Editing a minibinder against a bacterial HepT-like protein

The target is a bacterial HepT-like domain-containing protein: MDTGRLEILKIDIKRQLEVIQNIYDKIQQRCQNYQNNEERMESLAYQLHNLYCAFEDLMVIVANNFENQIYESPDWHIRLLKRMTEDITNIRPSLFSDECYPLLDELRSFRHWFRHAYSYQIDQEKLGIVLRKSLKLNELYKNDVQRFMDLLCQK

The starting minibinder is: MSERQRRVLRRAEREIRRIIRSGDDGERIARRKLQRIWEYLLRNFDDEDAAKVMYYARRLMRKALQ

Computed backbone of the complex, before any changes:
């Protein structure tokens, strides 16, 4: 692997982790006061949707360095996430663990729902489930990304 | 909110209200038009402005699908 390419990748990853953490800060500000308030529920929902957008951007950064044609099919969002849980022999280790996968998949599903406007109402109970899974993900994903970067530096 | 963003919101509002008033669109056509408006709003607003705008738009779009 090209040393210059690896260094640029690490910089891009680090910058994207900062974006993710800034969104988590906004989620933390909203996590205690959304119940029974439609406007506050929308504010939290927007940030949870934005959170998955930022995780997907991280996955795209990694994919662009190791893979071609990310957008080859209509289900590329699902396939991208699944591929990031796989070691690809002689190319790259997995980005995310099997423990992170179901948490990320819940966020992906929520982002999809949020982007399709024909859904009329945010369900408070569903929003709470997505929130709790996003907070669990915050406990796990940084270790996964650090492991990924450590493995890339091995020869 | 910037003056440009206010114009974006007013345009989106007019288009949603047009869908409400027409009543002749089939559900699939109306949903496709609303989806384009939703995406238009999302790319023109971010952070706290986006949440308020999307809250308002969601409420208005529900009327268009009734």
């Amino acid at each position: 692997m090209d040393t210059g390419r690896l260094e640029i990748l690490k910089i891009d990853i680090k910058r994207q982790l900062e974006v993710i953490q800034n969104i988590y800060d906004k989620i933390q500000q909203r996590c205690q006061n959304y119940q029974n308030n439609e406007e506050r529920m929308e504010s939290l929902a927007y940030q949870l949707h934005n959170l998955y957008c930022a995780f997907e951007d991280l996955m795209v950064i990694v994919a662009n360095n190791f893979e071609n044609q990310i957008y080859e099919s209509p289900d590329w969002h699902i396939r991208l996430l699944k591929r990031m849980t796989e070691d690809i022999t002689n190319i790259r280790p997995s980005l995310f663990s099997d423990e992170c996968y179901p948490l990320l998949d819940e966020l992906r599903s929520f982002r999809h729902w949020f982007r399709h406007a024909y859904s009329y109402q945010i369900d408070q109970e569903k929003l709470g489930i997505v929130l709790r899974k996003s907070l669990k993900l915050n406990e796990l994903y940084k270790n996964d990304v650090q492991r990924f970067m450590d493995l890339l530096c091995q020869k | 909110m910037s003056e440009r963003q206010r114009r974006v919101l007013r345009r989106a509002e007019r288009e949603i209200r047009r869908i409400i008033r027409s009543g002749d669109d089939g559900e699939r056509i109306a949903r496709r038009k609303l989806q384009r408006i939703w995406e238009y709003l999302l790319r023109n607003f971010d952070d706290e402005d986006a949440a308020k705008v999307m809250y308002y738009a969601r409420r208005l779009m529900r009327k268009a699908l009734q």

Nothing here is measured in a lab: every structure and every effect comes from a prediction model's view of the interface.

What happens if we change the binder's Glu48 to Ser, in helix 3, where the glutamate only grazes the target's Arg30? Predicted affinity falls sharply, and the model can no longer place the binder reliably. So faint a contact hardly explains this, though the negative charge may matter near Arg30. The starting sequence remains the working design.

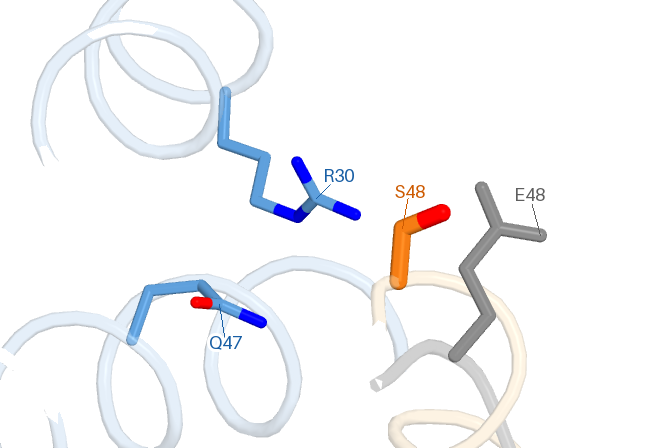
Glu48 to Ser near the target's Arg30 and Gln47, with the old side chain gray, the new one orange and target residues blue. In every panel, a dashed line is a polar contact in that particular model; the discussion ignores those that don't recur across predictions.

The binder's Met54, also in helix 3, rests against the target's Glu42, so what does Met54 to Arg do? Predicted affinity falls, and we keep Met. The arginine forms a salt bridge with Glu42 and reaches the target's Tyr46, but the binder's Ala50 loses Tyr46 and its Tyr55 loses Glu42. The new charge pair apparently fails to pay for the disturbed packing.

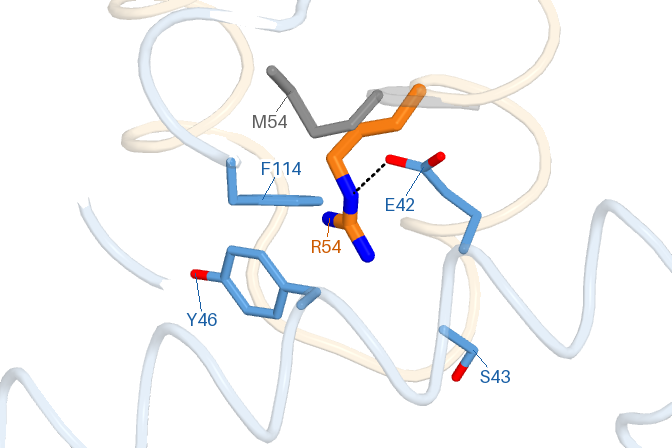
Met54 to Arg beside the target's Glu42, Tyr46 and Phe114.

What about two edits together, Arg31 to Lys in helix 2 and Arg62 to Asn in helix 3? Both arginines skim a target loop, the first at Tyr118 and Tyr120, the second at Tyr120 and Gln121. Predicted affinity holds about level, and neither edit is kept. Lys31 lies against Tyr118 with a backbone hydrogen bond, while Asn62 stays loosely engaged, suggesting some tolerance along this edge.

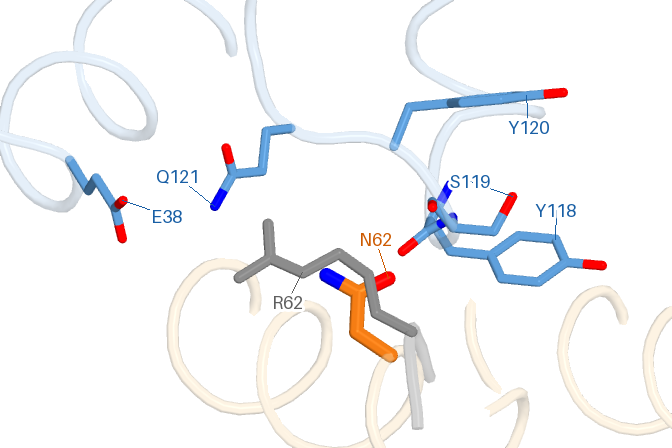
Arg62 to Asn near the target's Tyr118, Ser119, Tyr120 and Gln121.

The binder's Ala51, in helix 3, sits against the target's Ser43; how does Ala51 to Leu fare? The predicted fall in affinity is large, and the step is dropped. No dependable bound arrangement emerges. The likely reason is that the helices approach too closely here to admit a branched side chain.

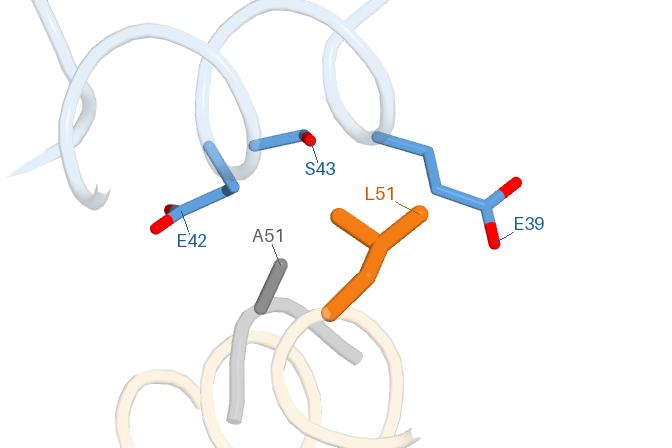
Ala51 to Leu facing the target's Glu39, Glu42 and Ser43.

Farther along helix 3, the binder's Tyr55 lies across the target's Glu38, Glu39 and Glu42. What follows from Tyr55 to Phe? Predicted affinity falls and the binder's placement becomes uncertain, so Tyr stays. Only a hydroxyl is removed, which suggests that a polar tip suits this acidic patch better than a bare ring.

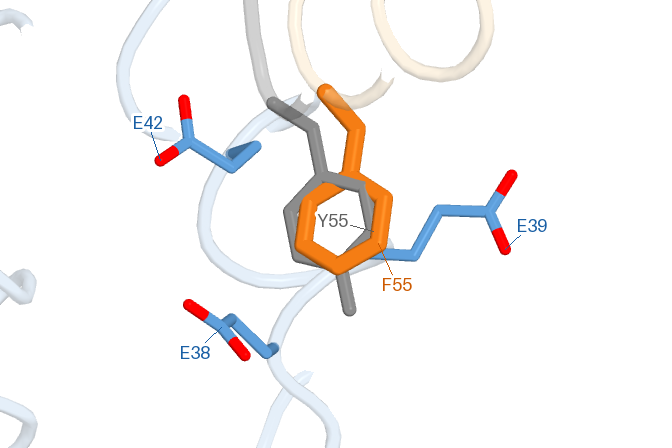
Tyr55 to Phe among the target's Glu38, Glu39 and Glu42.

What if Tyr55 to Phe comes with Arg58 to Leu, a turn along the helix, where the binder's arginine forms a salt bridge with the target's Glu42? Now predicted affinity falls steeply, again without a trustworthy complex, and both edits are discarded. Since this is worse than Phe55 alone, losing the charge pair probably adds its own cost.

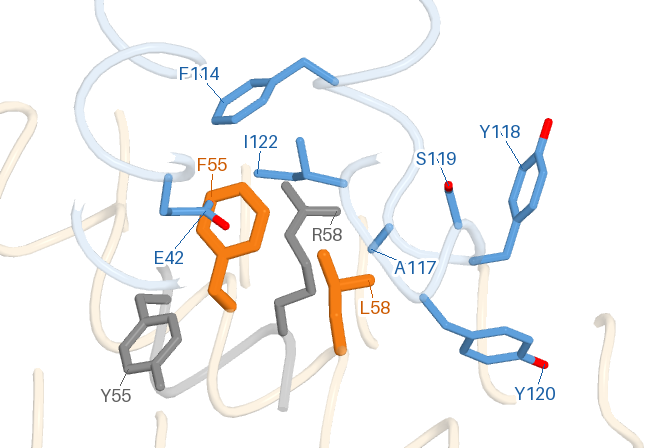
Tyr55 to Phe with Arg58 to Leu, laid onto the earlier design's pose near the target's Glu42, Phe114 and Ala117 to Tyr120.

The binder's Gln35, in helix 2, hydrogen-bonds to the backbone of the target's Arg115, while its Arg62 brushes the target's Tyr120 and Gln121. What do Gln35 to Ile and Arg62 to Leu do together? They bring a large fall in predicted affinity and are set aside. The model finds no convincing way to dock this variant. Isoleucine's side chain cannot replace the hydrogen bond, a plausible cause, but either edit could be responsible.

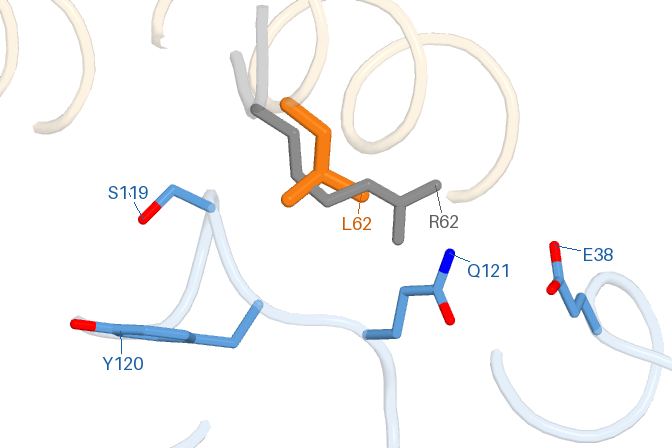
Arg62 to Leu near the target's Ser119, Tyr120 and Gln121.

In the loop between helices 2 and 3, the binder's Phe45 makes glancing contact with the target's Tyr46. How does Phe45 to Leu turn out? Predicted affinity rises, and Leu45 joins the working design. The leucine settles against Tyr46, and the binder's Asp47 now meets the target's Lys26 and hydrogen-bonds to its Gln47. The binder's Ala51 gains contact with the target's Glu39, though Tyr55 lets go of Glu39 and Glu42. A smaller side chain seems to let this end seat more closely.

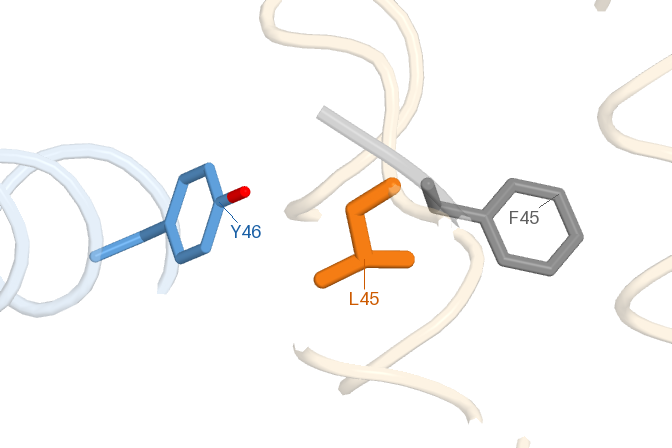
Phe45 to Leu beside the target's Tyr46.

In this working design, the binder's Arg58 pairs with the target's Glu42 and hydrogen-bonds to the backbone of its Ala117 and Tyr120. What is the effect of Arg58 to His? Predicted affinity falls a long way, leaving no reliable pose, and Arg stays. Histidine is shorter and mostly uncharged, so it probably cannot tie the target's helix and loop together as arginine does.

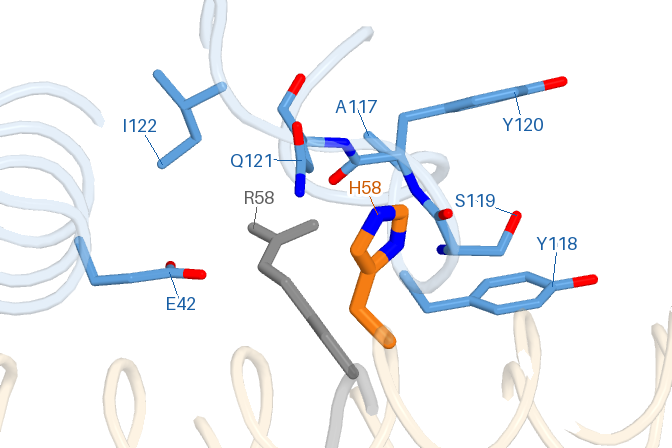
Arg58 to His, laid onto the earlier design's pose near the target's Glu42, Ala117 and Tyr120.

The binder's Ala51 now touches the target's Glu39, Glu42 and Ser43, so what would you expect of Ala51 to Gly? Predicted affinity rises sharply, and Gly51 is carried forward. Glycine scarcely contacts those residues, but the binder's Tyr55 regains Glu39. Glycine usually costs a helix some stability, yet together with the leucine result, this suggests that clearance matters more here.

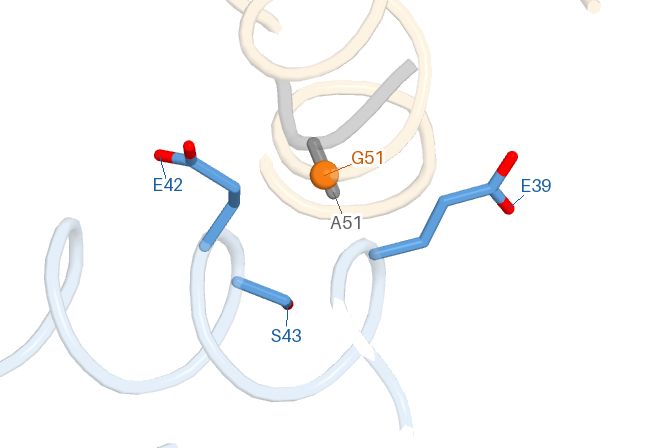
Ala51 to Gly facing the target's Glu39, Glu42 and Ser43.

The binder's Arg43, in helix 2, has no lasting target contact, and its Met54 now nestles among the target's Glu42, Tyr46 and Phe114. What comes of Arg43 to Asp with Met54 to Leu? The pair gives a rise in predicted affinity, and both enter the working design. Asp43 forms a salt bridge with the target's Arg115, while Leu54 keeps methionine's partners. Replacing a like charge with an opposite one is an appealing explanation, but leucine may also fit better, and this step cannot separate them.

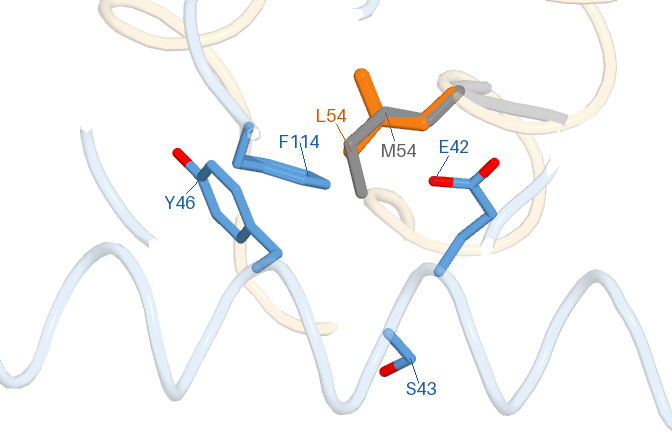
Met54 to Leu among the target's Glu42, Tyr46 and Phe114.

Near the end of helix 3, the binder's Leu65 lightly brushes the target's Tyr118 and Ser119; what does Leu65 to Ile change? Predicted affinity barely moves, and Leu stays. Isoleucine grazes only Ser119, and the binder's Gln35 slips off Tyr118. This position appears peripheral.

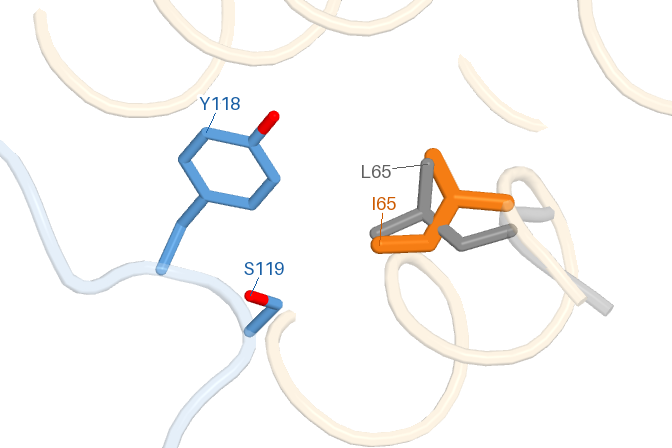
Leu65 to Ile near the target's Tyr118 and Ser119.

And Lys52 to Arg, where the binder's helix 3 lysine just reaches the target's Glu39? Again predicted affinity is essentially unchanged, and the edit is not adopted. Arginine leans more fully on Glu39, and the binder gains contacts from Asp47 to the target's Arg30 and from Arg58 to its Tyr118. Extra contacts need not improve a prediction.

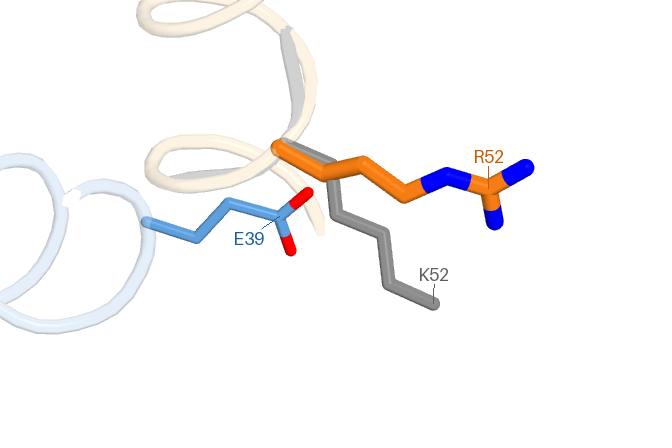
Lys52 to Arg beside the target's Glu39.

What happens with Leu45 to Tyr and Arg58 to Ala? The binder's leucine rests on the target's Tyr46, and its arginine links the target's Glu42 to the loop from Ala117 to Tyr120. Predicted affinity falls heavily, so we keep neither. Tyr45 makes a backbone hydrogen bond with Tyr46, but Ala58 hardly reaches Glu42 and loses the loop. The binder's Asp47 and Arg62 also give up hydrogen bonds. Given the histidine result, losing Arg58 is a likely cause, though the larger ring at 45 may contribute.

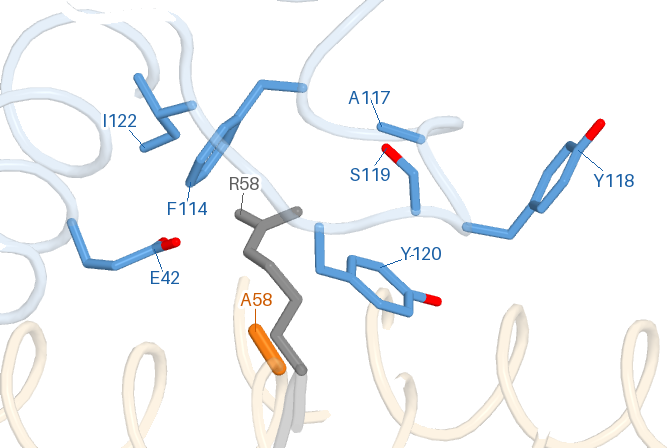
Arg58 to Ala near the target's Glu42, Ala117, Ser119 and Tyr120.

The binder's Leu54 sits among the target's Glu42, Tyr46 and Phe114. How does Leu54 to Tyr compare? There is a large fall in predicted affinity, and Leu is retained. Tyrosine keeps Glu42 and Tyr46 but loses Phe114, and the binder's Asp43 no longer pairs with the target's Arg115. With arginine also faring poorly, this site seems to prefer a medium-sized, nonpolar side chain.

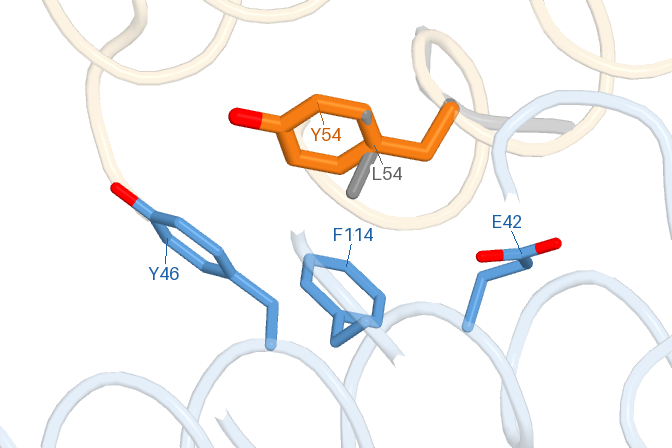
Leu54 to Tyr beside the target's Glu42, Tyr46 and Phe114.

Early in helix 3, the binder's Asp47 forms a salt bridge with the target's Lys26 and a hydrogen bond with its Gln47. What if Asp47 to Gln accompanies Arg58 to Leu, at the link between the target's Glu42 and its loop? Predicted affinity falls sharply, and the working design stands. The new glutamine hydrogen-bonds to Lys26, and Leu58 touches Glu42 and the target's Tyr118, but both salt bridges are gone. Neutral contacts seem poor substitutes, although the cost cannot be divided between the edits.

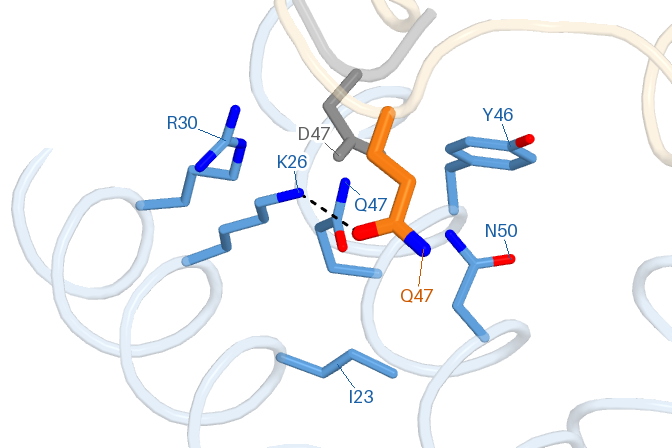
Asp47 to Gln near the target's Lys26, Arg30 and Gln47.

The binder's Arg31 now makes a backbone hydrogen bond with the target's Tyr118, and its Arg58 still holds the target's Glu42, Ala117 and Tyr120. Where do Arg31 to Lys and Arg58 to Tyr take us? To a steep fall in predicted affinity, so neither is kept. Lys31 only skims Tyr118, and Tyr58 lies against the target's Tyr118 and Ser119 without arginine's polar bonds. Lys31 was tolerated in an earlier pair, so suspicion rests mainly on position 58.

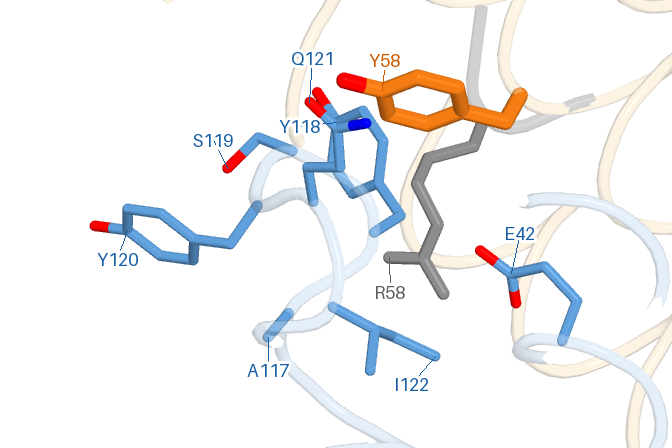
Arg58 to Tyr near the target's Glu42, Tyr118, Ser119 and Tyr120.

Back where the binder's loop leans on the target's Tyr46, what does Leu45 to Trp do? Predicted affinity falls, and Leu stays. Tryptophan trades that packing for a backbone hydrogen bond. The binder's Asp47 gains a salt bridge with the target's Arg30, but its Arg62 loses a hydrogen bond to the target's Tyr120. As with phenylalanine, a ring here seems to seat less well than leucine.

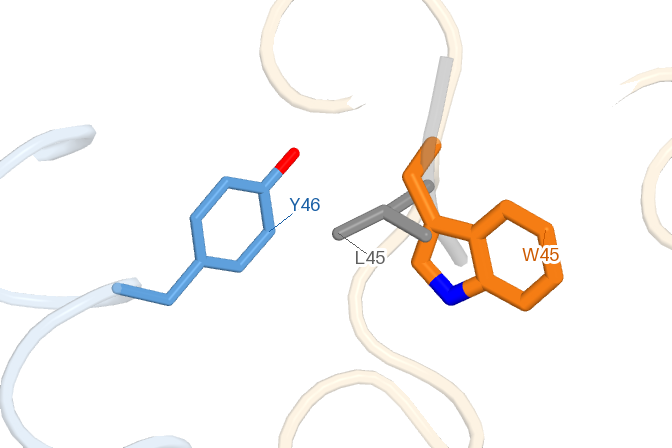
Leu45 to Trp beside the target's Tyr46.

What of Gly51 to Lys with Tyr55 to Arg? The binder's glycine hovers by the target's Glu39, Glu42 and Ser43, and its tyrosine covers the target's Glu38 and Glu39. The fall in predicted affinity is large, and both edits are dropped. Lys51 presses on Glu39 and Ser43, and Arg55 forms a salt bridge with Glu38, but the binder's Gln35 and Arg62 lose contacts with the target's loop. Crowding at 51 would fit the leucine and glycine results, though Arg55 is not tested alone.

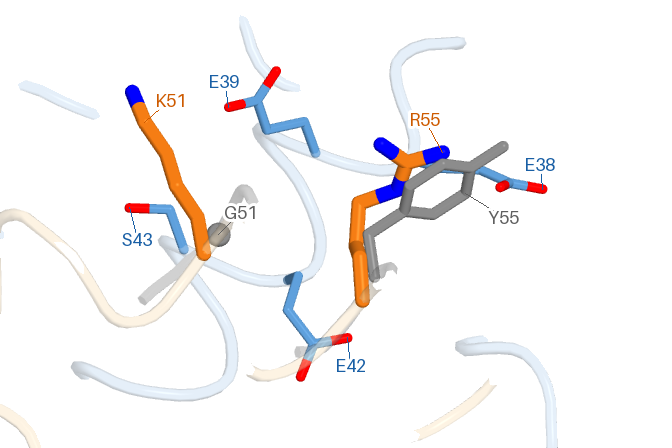
Gly51 to Lys and Tyr55 to Arg facing the target's Glu38, Glu39, Glu42 and Ser43.

The best design overall carries Arg43 to Asp, Phe45 to Leu, Ala51 to Gly and Met54 to Leu. Its predicted affinity is far above that of the start, and its interface is modelled with confidence.

Its sequence is: MSERQRRVLRRAEREIRRIIRSGDDGERIARRKLQRIWEYLLDNLDDEDAGKVLYYARRLMRKALQ

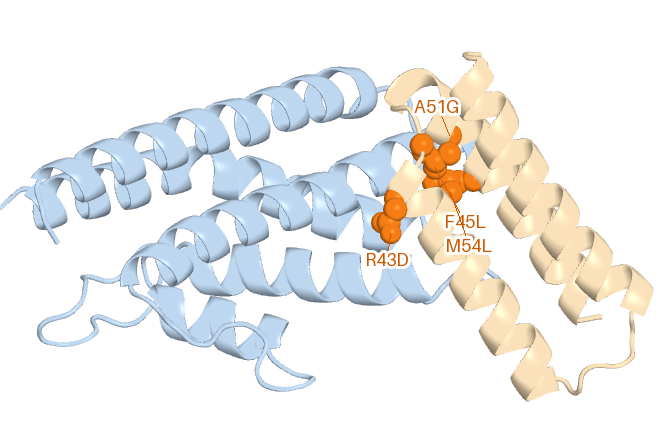
The final complex, with the target pale blue, the binder pale orange and the side chains that differ from the start as orange spheres.

So what does this target want from a binder? Along the target helix bearing Glu39, Glu42, Ser43 and Tyr46, the predictions favor a close fit: glycine at binder position 51, leucine at 45, a medium nonpolar residue such as leucine at 54, and tyrosine over phenylalanine at 55. They favor arginine at 58, joining the target's Glu42 to its loop backbone, and keeping the binder's Glu48, for reasons less clear.

The binder's Asp43 and Asp47 complement the target's Arg115 and Lys26, though neither is tested alone. The binder's Gln35, Trp38 and Leu42 hold the target's stretch around Phe114 and Arg115 in the model, with little direct test, while binder positions 52 and 65 tolerate conservative edits. The predictions disfavor bulk at 51, large rings at 45 and 54, replacing Arg58, and adding a salt bridge at the expense of the surrounding fit.